# Designing a minibinder for a Thermoanaerobacter PIN domain

The target was a PIN domain from Thermoanaerobacter: MKKIYLDTSVISFLEAHDAPDKMEITRKWWNKGRLYSQIYISELTLREIQNCPEPKRSKLLKELSSINFGYIKINKAIKSLAEHYVSQNIIPVKYKDDALHIAIATLSNCDIILSWNFKHMVKLKTIREVNNINRQLGYKTINIMAPSELIEKEGSD

The starting design was this minibinder: DEEINKRFEELLKQAEKYLKELIESGDEEEALDLFVLLLEEYYKDHKESLSEENKKKYKDFMERAKEAIKKAAAQ

A model of the two together, with the target as the first chain:
């Protein structure tokens, strides 16, 4: 059973009526593919939800309340790895939270990061460079993909 | 309603875990805060489908959680 770490964007797109194609794909995965995976969120996910204005915050909490998930607390090792990704110019310092998501999933031994963040996370250069560092440090490699890519990999639904 | 009550009980079980951790160790206040918010949203959304036993469990848990969070903030 795969361990999947969700960034907040996946949850957000469950009600993204201004992006109906991504919303439909996200709902398809949420209602079917999710049931075959162990889902994880983190302390960073909580911070991002709490920073959302209403009504978005309540909608995200409602969606999250309907599923079972593991909760990951950020520790010193996670912070250090995220800082290392930034120091190696993989992710700009302004977007350090994206590096933190990757570090959380890596050190919690997740198999997949699921995200709609194509700017900094679902990006071939980012994935390659993060995994070079992960291998050098003796950590498990991580896959980072969008819901559309995960559904396609698991076959047509 | 059976699925709604089952999911409530699962969510409450997770929330009770973090309440226990806060009381015993002073740890996991942020996780408890999250699960309190999740439980509140679930209750608001499904209240009429919850059993009377689960409504009672909700109110009892929320009272204990609010008290524990107040104590932790005072430290």
């Amino acid at each position: 059973m795969k361990k999947i770490y969700l960034d907040t964007s996946v949850i957000s797109f469950l009600e993204a009526h201004d992006a109906p194609d991504k919303m439909e794909i996200t709902r398809k995965w949420w209602n079917k593919g999710r049931l075959y995976s162990q889902i994880y969120i983190s302390e960073l996910t909580l911070r991002e939800i709490q920073n959302c204005p209403e009504p978005k915050r309540s909608k995200l909490l409602k969606e999250l309340s309907s599923i079972n998930f593991g909760y990951i607390k950020i520790n010193k090792a996670i912070k250090s790895l995220a800082e290392h990704y930034v120091s190696q110019n993989i992710i700009p310092v302004k977007y350090k939270d994206d590096a933190l998501h990757i570090a959380i999933a890596t050190l919690s031994n997740c198999d997949i990061i699921l995200s709609w963040n194509f700017k900094h996370m679902v990006k071939l250069k980012t994935i390659r460079e993060v995994n070079n560092i992960n291998r050098q440090l003796g950590y498990k490699t991580i896959n980072i993909m969008a819901p559309s890519e995960l559904i396609e990999k698991e076959g047509s639904d | 309603d059976e699925e709604i009550n089952k999911r409530f009980e699962e969510l409450l079980k997770q929330a009770e875990k973090y309440l226990k951790e806060l009381i015993e160790s002073g740890d996991e206040e942020e996780a408890l805060d999250l699960f309190v918010l999740l439980l509140e949203e679930y209750y608001k959304d499904h209240k009429e489908s919850l059993s009377e036993e689960n409504k009672k469990k909700y109110k009892d848990f929320m009272e204990r959680a609010k008290e524990a969070i107040k104590k932790a903030a005072a430290q």

Every structure and binding outcome here came from a computed prediction of the interface, and none was measured.

## The binder's second helix and its neighbours

With serine in place of Glu30, the first design was predicted to far outperform the starting sequence. The binder's glutamate had sat in its second helix, close to the target's Glu43, pairing two negative charges. Serine probably helped by removing that repulsion, and it hydrogen-bonded to the target's Glu43 and Tyr71. The binder's Asp27 also gained a salt bridge to the target's Lys73. This design became the baseline, the best so far, on which the next was built.

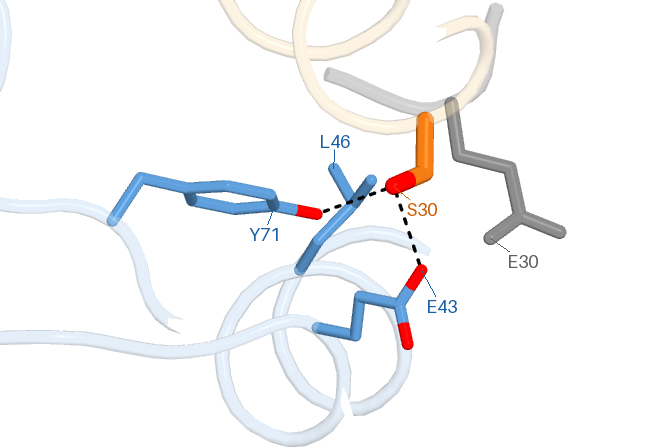
Serine in place of Glu30 near the target's Glu43, Leu46 and Tyr71, with the old side chain gray, the new one orange and target residues blue. The close-ups each come from a single predicted structure, whose polar contacts are dashed; the description keeps to bonds found in a majority of the models.

Predicted binding was stronger after a pair of substitutions, tyrosine in place of Phe35 and isoleucine in place of Leu38. Tyrosine lay against the target's Phe69, as phenylalanine had. Isoleucine kept leucine's contacts with the target's Leu64, Ser65 and Phe69 but no longer reached Leu61, and the binder's Ser30 lost its hydrogen bond to Glu43. These contacts did not explain the gain, and neither substitution could be credited alone. Both joined the baseline.

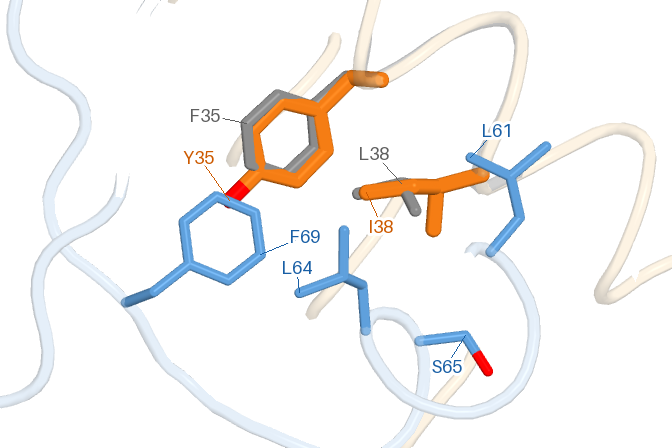
Tyrosine in place of Phe35 and isoleucine in place of Leu38, with the target's Leu61, Leu64, Ser65 and Phe69.

Tyrosine in place of Arg7, together with serine in place of Leu34, was predicted to reduce affinity sharply. The binder could no longer be placed reliably on the target. From the first helix, Arg7 had hydrogen-bonded to the target's Asn68 and the backbone of Ser65 and Ile67, while Leu34 had nestled against the target's Leu46, Phe69 and Tyr71. Losing either the polar network or the hydrophobic packing could have been responsible.

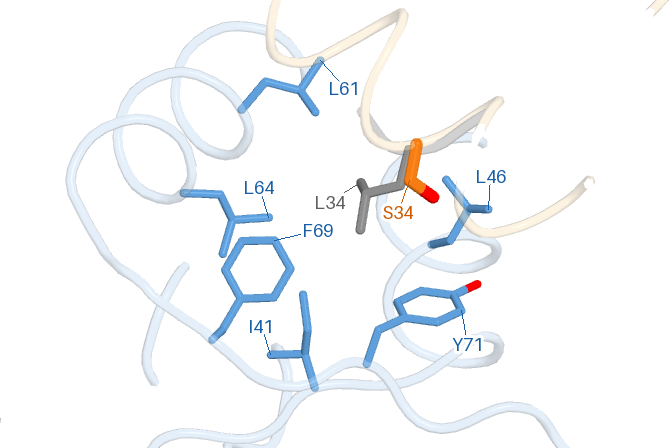
Serine in place of Leu34, laid onto the earlier design's pose, near the target's Leu46, Phe69 and Tyr71.

## Around the target's Tyr71 and Lys73

Tryptophan in place of Glu29 was likely a wash for predicted binding, and the baseline stayed. The glutamate, early in the binder's second helix, had formed a salt bridge with the target's Lys73, whereas tryptophan found no lasting partner. That bridge seemed dispensable, perhaps because exposed charges are already well satisfied by water.

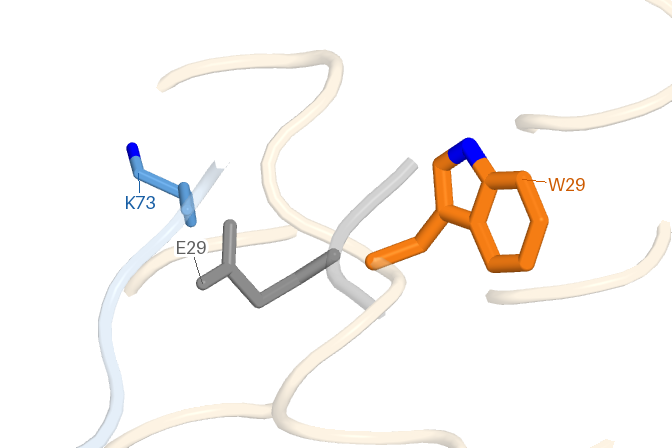
Tryptophan in place of Glu29, with the target's Lys73.

As I read the prediction, phenylalanine in place of Ala31 plus threonine in place of Ile38 was a large loss for binding. No dependable complex emerged. Alanine had rested against the target's Tyr71, where a ring may have been too bulky, and threonine put a hydroxyl where isoleucine had met the target's Leu64 and Phe69. The two effects could not be separated.

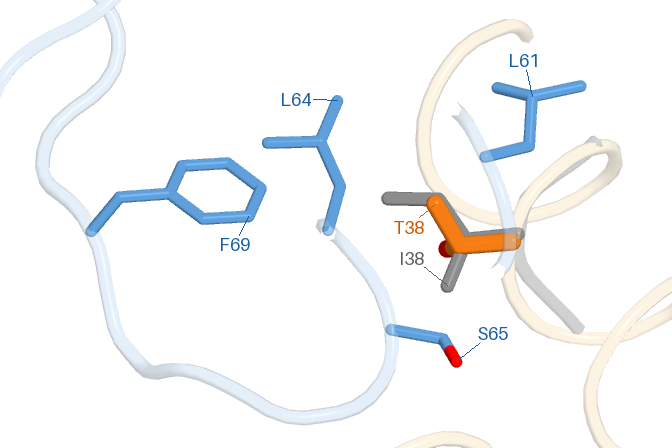
Threonine in place of Ile38, with the target's Leu61, Leu64, Ser65 and Phe69.

Glutamate in place of Asp27, combined with phenylalanine in place of Ser30, was a heavy loss for modelled binding. In the binder's loop, the longer acid failed to keep aspartate's salt bridge to the target's Lys73. Phenylalanine touched the target's Glu43, Leu46 and Tyr71 but gave up serine's hydrogen bond to Tyr71. Either change may have hurt, and neither was kept.

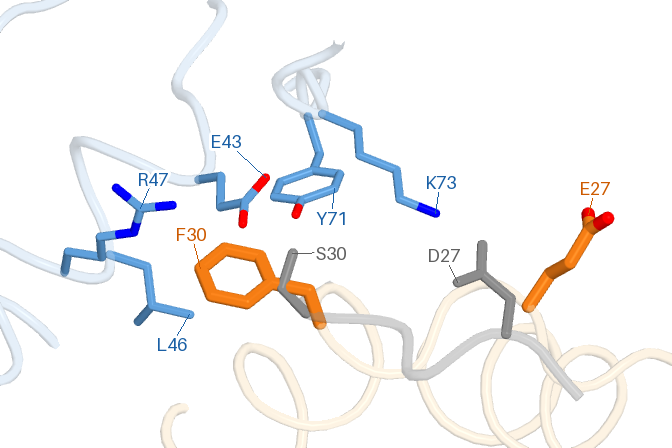
Glutamate in place of Asp27 and phenylalanine in place of Ser30, with the target's Glu43, Leu46, Tyr71 and Lys73.

## The edges of the interface

With alanine in place of Glu41, the binder roughly matched the baseline in predicted binding. Farther along the second helix, the glutamate had hydrogen-bonded to the target's Ser58 and lain against Ser58, Leu61 and Lys62. Alanine kept only the Leu61 contact, while the binder's Ser30 regained its bond to Glu43. Glutamate apparently brought little net benefit, but the substitution was not adopted.

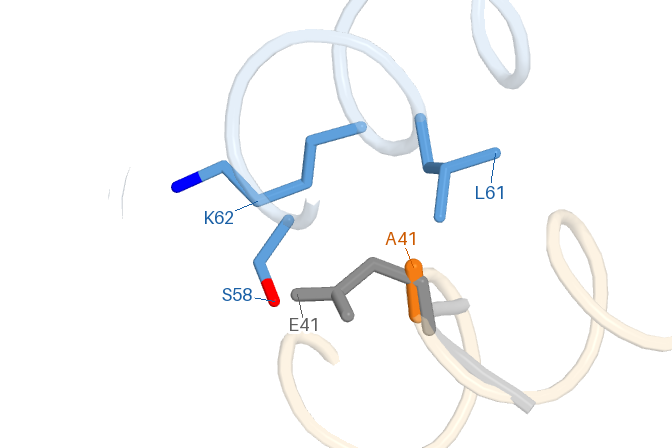
Alanine in place of Glu41, with the target's Ser58, Leu61 and Lys62.

Computed binding was far weaker with valine in place of Arg7, and the binder had no convincing position on the target. Arginine's long side chain can donate several hydrogen bonds, which suited the target's Asn68 and the backbone at Ser65 and Ile67. Valine's can donate none. Made alone, this substitution suggested that the network was an important anchor.

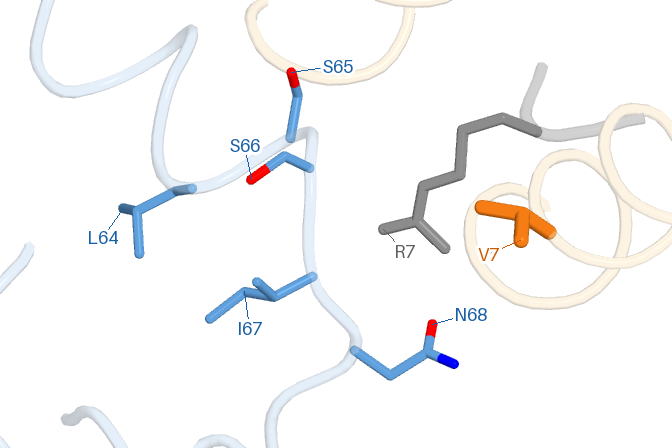
Valine in place of Arg7, with the target's Ser65, Ile67 and Asn68.

Glutamate in place of Ala31 came out affinity-neutral in the prediction and was not retained. It leaned on the target's Tyr71 as alanine had, and the bond from the binder's Ser30 to Glu43 reappeared. The position evidently had room for a longer, flexible side chain, perhaps because its charge could point toward water.

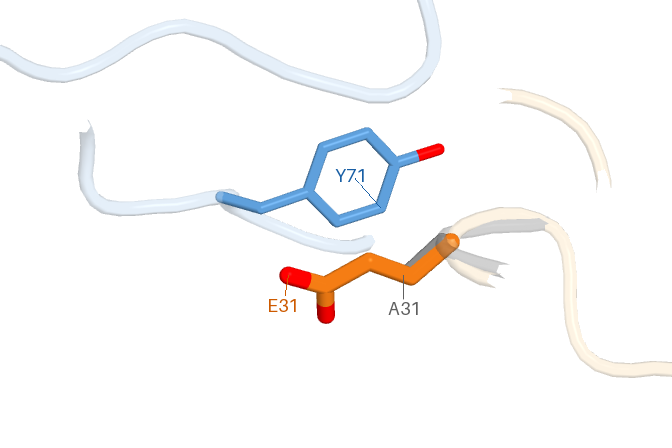
Glutamate in place of Ala31, with the target's Tyr71.

Phenylalanine in place of Glu29, alongside asparagine in place of Asp33, was expected to be a wash. Like tryptophan, phenylalanine lost the salt bridge to the target's Lys73 and made no stable contact. Aspartate had only grazed the target's Leu46, and asparagine brushed both Leu46 and Gln50. The binder's Leu37 also reached Gln50 and its Ser30 bonded to Glu43, but the baseline stood.

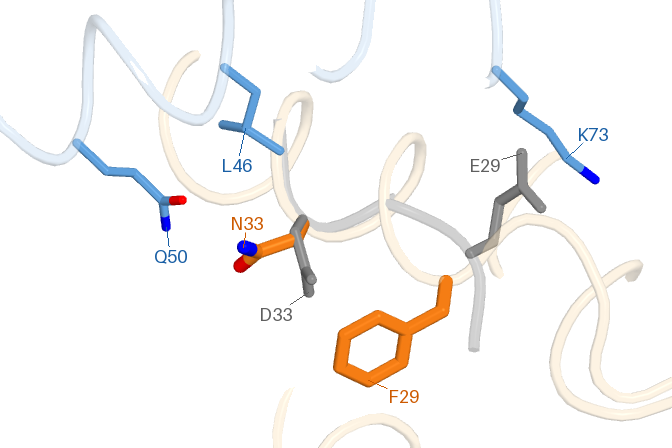
Phenylalanine in place of Glu29 and asparagine in place of Asp33, with the target's Leu46, Gln50 and Lys73.

## The face opposite the target's Glu43, Leu46 and Phe69

To my eye, asparagine in place of Ser30 was a loss for predicted binding. It touched and hydrogen-bonded to the target's Glu43 but lacked serine's hydrogen bond to Tyr71. Being neutral and polar was apparently not enough, and the short hydroxyl probably fitted better beside the tyrosine.

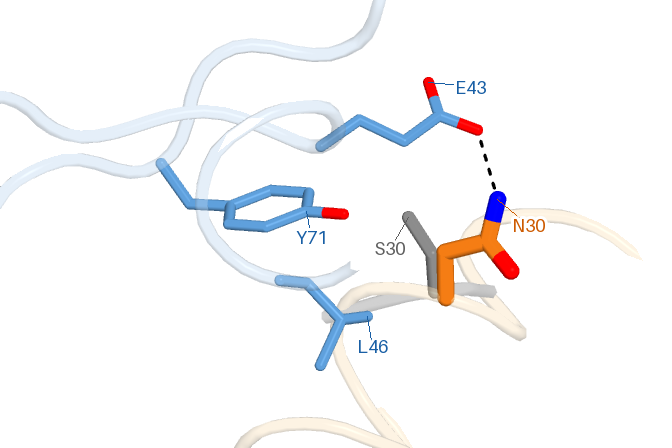
Asparagine in place of Ser30, with the target's Glu43, Leu46 and Tyr71.

Glycine in place of Leu34 was a major loss for computed binding, leaving the binder's placement uncertain. It removed the whole side chain that had met the target's Leu46, Phe69 and Tyr71. That probably left a gap in the hydrophobic interface, and glycine's flexibility may also have loosened the helix.

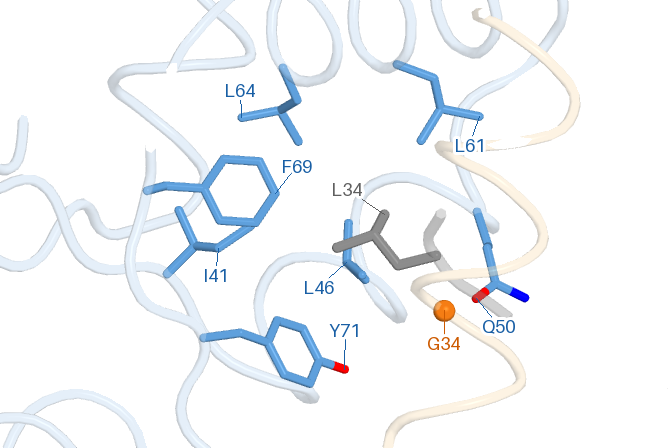
Glycine in place of Leu34, with the target's Leu46, Phe69 and Tyr71.

With aspartate in place of Ser30 and phenylalanine in place of Leu37, the binder was predicted to fall far short of the baseline. It settled into no trustworthy arrangement. Aspartate brought a negative charge back to the position facing the target's Glu43, and phenylalanine added bulk where leucine had fitted against the target's Leu61. Repulsion and crowding were both plausible causes.

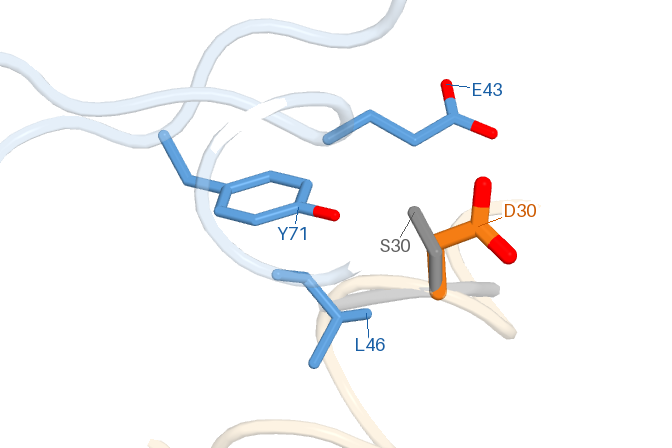
Aspartate in place of Ser30, laid onto the earlier design's pose, with the target's Glu43, Leu46 and Tyr71.

Modelled binding was much weaker with asparagine in place of Ile38, and again the complex could not be resolved with confidence. Isoleucine had covered the target's Leu64, Ser65 and Phe69, a largely nonpolar patch that would poorly repay an amide for leaving water. This fitted the earlier threonine design, where the same position had turned polar.

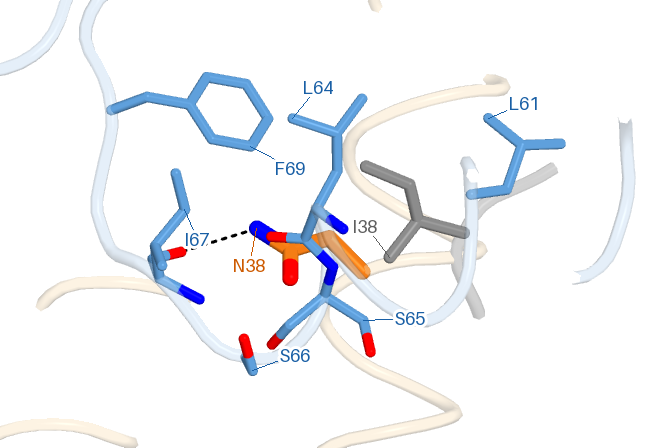
Asparagine in place of Ile38, with the target's Leu64, Ser65 and Phe69.

Phenylalanine in place of Leu34 was predicted to be strongly affinity-reducing. The ring kept contact with the target's Leu46 and Tyr71 and reached Ile41, Ile49 and Leu64, but lost Phe69. The binder's Leu37 picked up the target's Gln50, while its Ile38 lost Leu64. The ring may have wedged in at its neighbour's expense. Together with the glycine design, this suggested that the site needed leucine's size and shape.

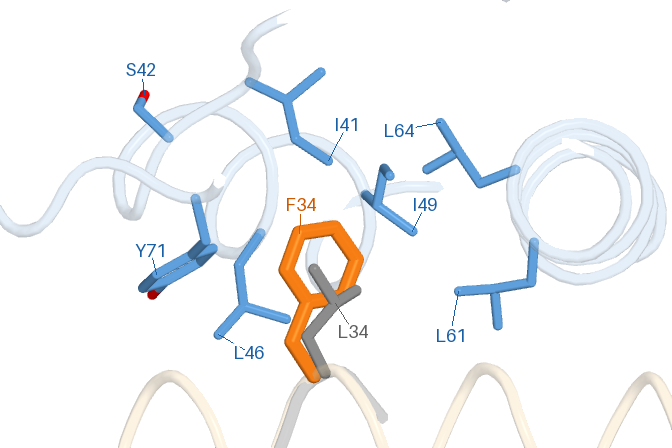
Phenylalanine in place of Leu34, with the target's Ile41, Leu46, Ile49, Leu64 and Tyr71.

## Polar contacts at the target's Ser58, Ser65 and Glu43

Glutamine in place of Glu41 was likely an improvement, going by the prediction, and became the new baseline. It preserved the hydrogen bond to the target's Ser58 and the packing against Ser58, Leu61 and Lys62. The binder's Ser30 bonded to Glu43 again, though that had also happened in designs with no gain. Perhaps shedding the charge made the side chain easier to bury, a benefit that alanine had offset by losing contacts.

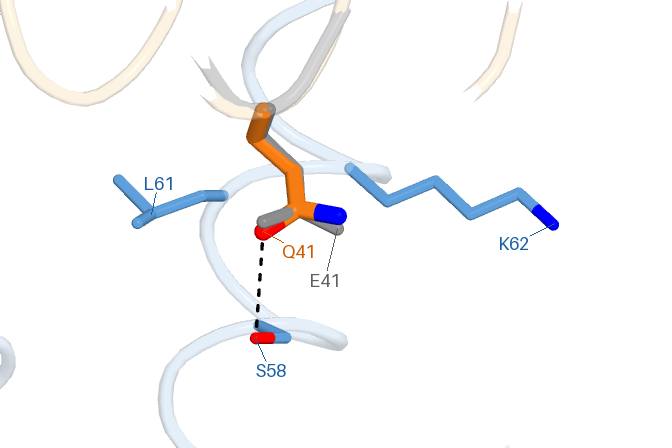
Glutamine in place of Glu41, with the target's Ser58, Leu61 and Lys62.

The way I read it, alanine in place of Leu11 was a large loss for predicted binding. This first-helix leucine had only skimmed the target's Ser65. Alanine made no persistent contact, and the binder's Arg7 gained one with the target's Ser66. Such small changes did not account for the drop, so leucine may have mattered mainly for holding the binder's helices together.

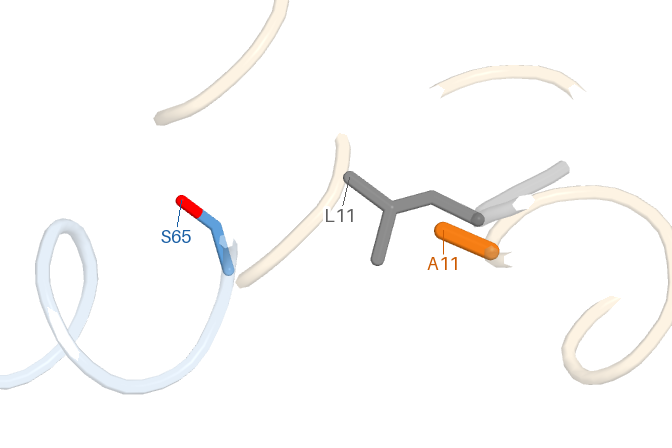
Alanine in place of Leu11, with the target's Ser65.

Glutamine in place of Leu11 was a steep loss for computed binding. It pressed against the target's Ser65 and hydrogen-bonded to its backbone, while the binder's Ser30 lost its bond to Glu43. Less contact and more contact had now both fared poorly here, consistent with a structural role for the leucine.

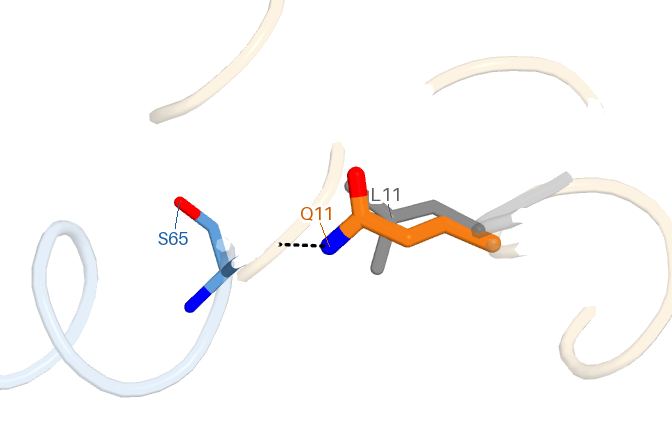
Glutamine in place of Leu11, with the target's Ser65.

With arginine in place of Ser30, the binder underperformed the baseline in predicted binding. Arginine formed a salt bridge with the target's Glu43, but gave up serine's hydrogen bonds to Glu43 and Tyr71 and its packing against Tyr71. As with asparagine, engaging Glu43 alone seemed not to make up for losing the tyrosine.

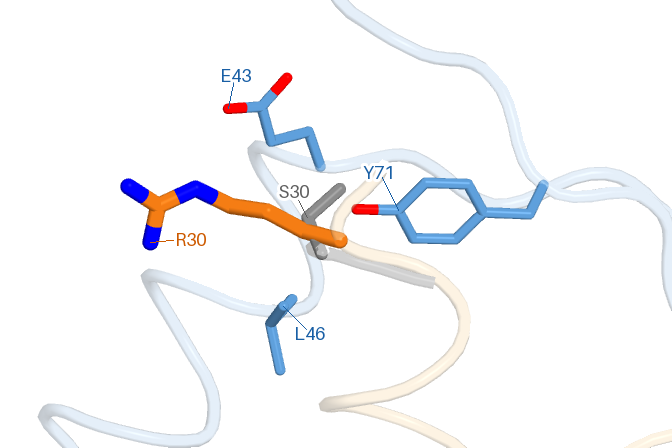
Arginine in place of Ser30, with the target's Glu43, Leu46 and Tyr71.

## The whole interface

The best design carried Ser30, Tyr35, Ile38 and Gln41. Its interface was modelled with confidence, and it was predicted to bind far better than the start.

Its sequence was: DEEINKRFEELLKQAEKYLKELIESGDEESALDLYVLILEQYYKDHKESLSEENKKKYKDFMERAKEAIKKAAAQ

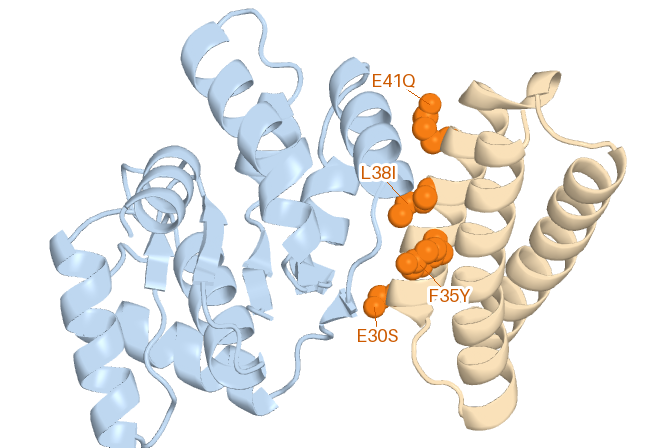
The final complex, with the target pale blue, the binder pale orange and the side chains that differ from the start as orange spheres.

The predictions favored a hydrophobic stripe on the binder's second helix, with Leu34, Tyr35, Leu37 and Ile38 covering the target's Leu46, Leu61, Leu64, Phe69 and Tyr71. Position 34 did best with leucine and position 38 with a branched nonpolar side chain. Around that stripe, they favored a small hydroxyl at 30 to pair with the target's Tyr71 and Glu43, a neutral amide at 41 for Ser58, and arginine at 7 for Asn68 and the nearby backbone.

The binder's positions 29, 31 and 33 tolerated some change. The predictions argued against an acid or a larger side chain at 30, glycine or a bulky ring at 34, a polar residue at 38, and replacing Arg7 or Leu11, even though that leucine hardly met the target.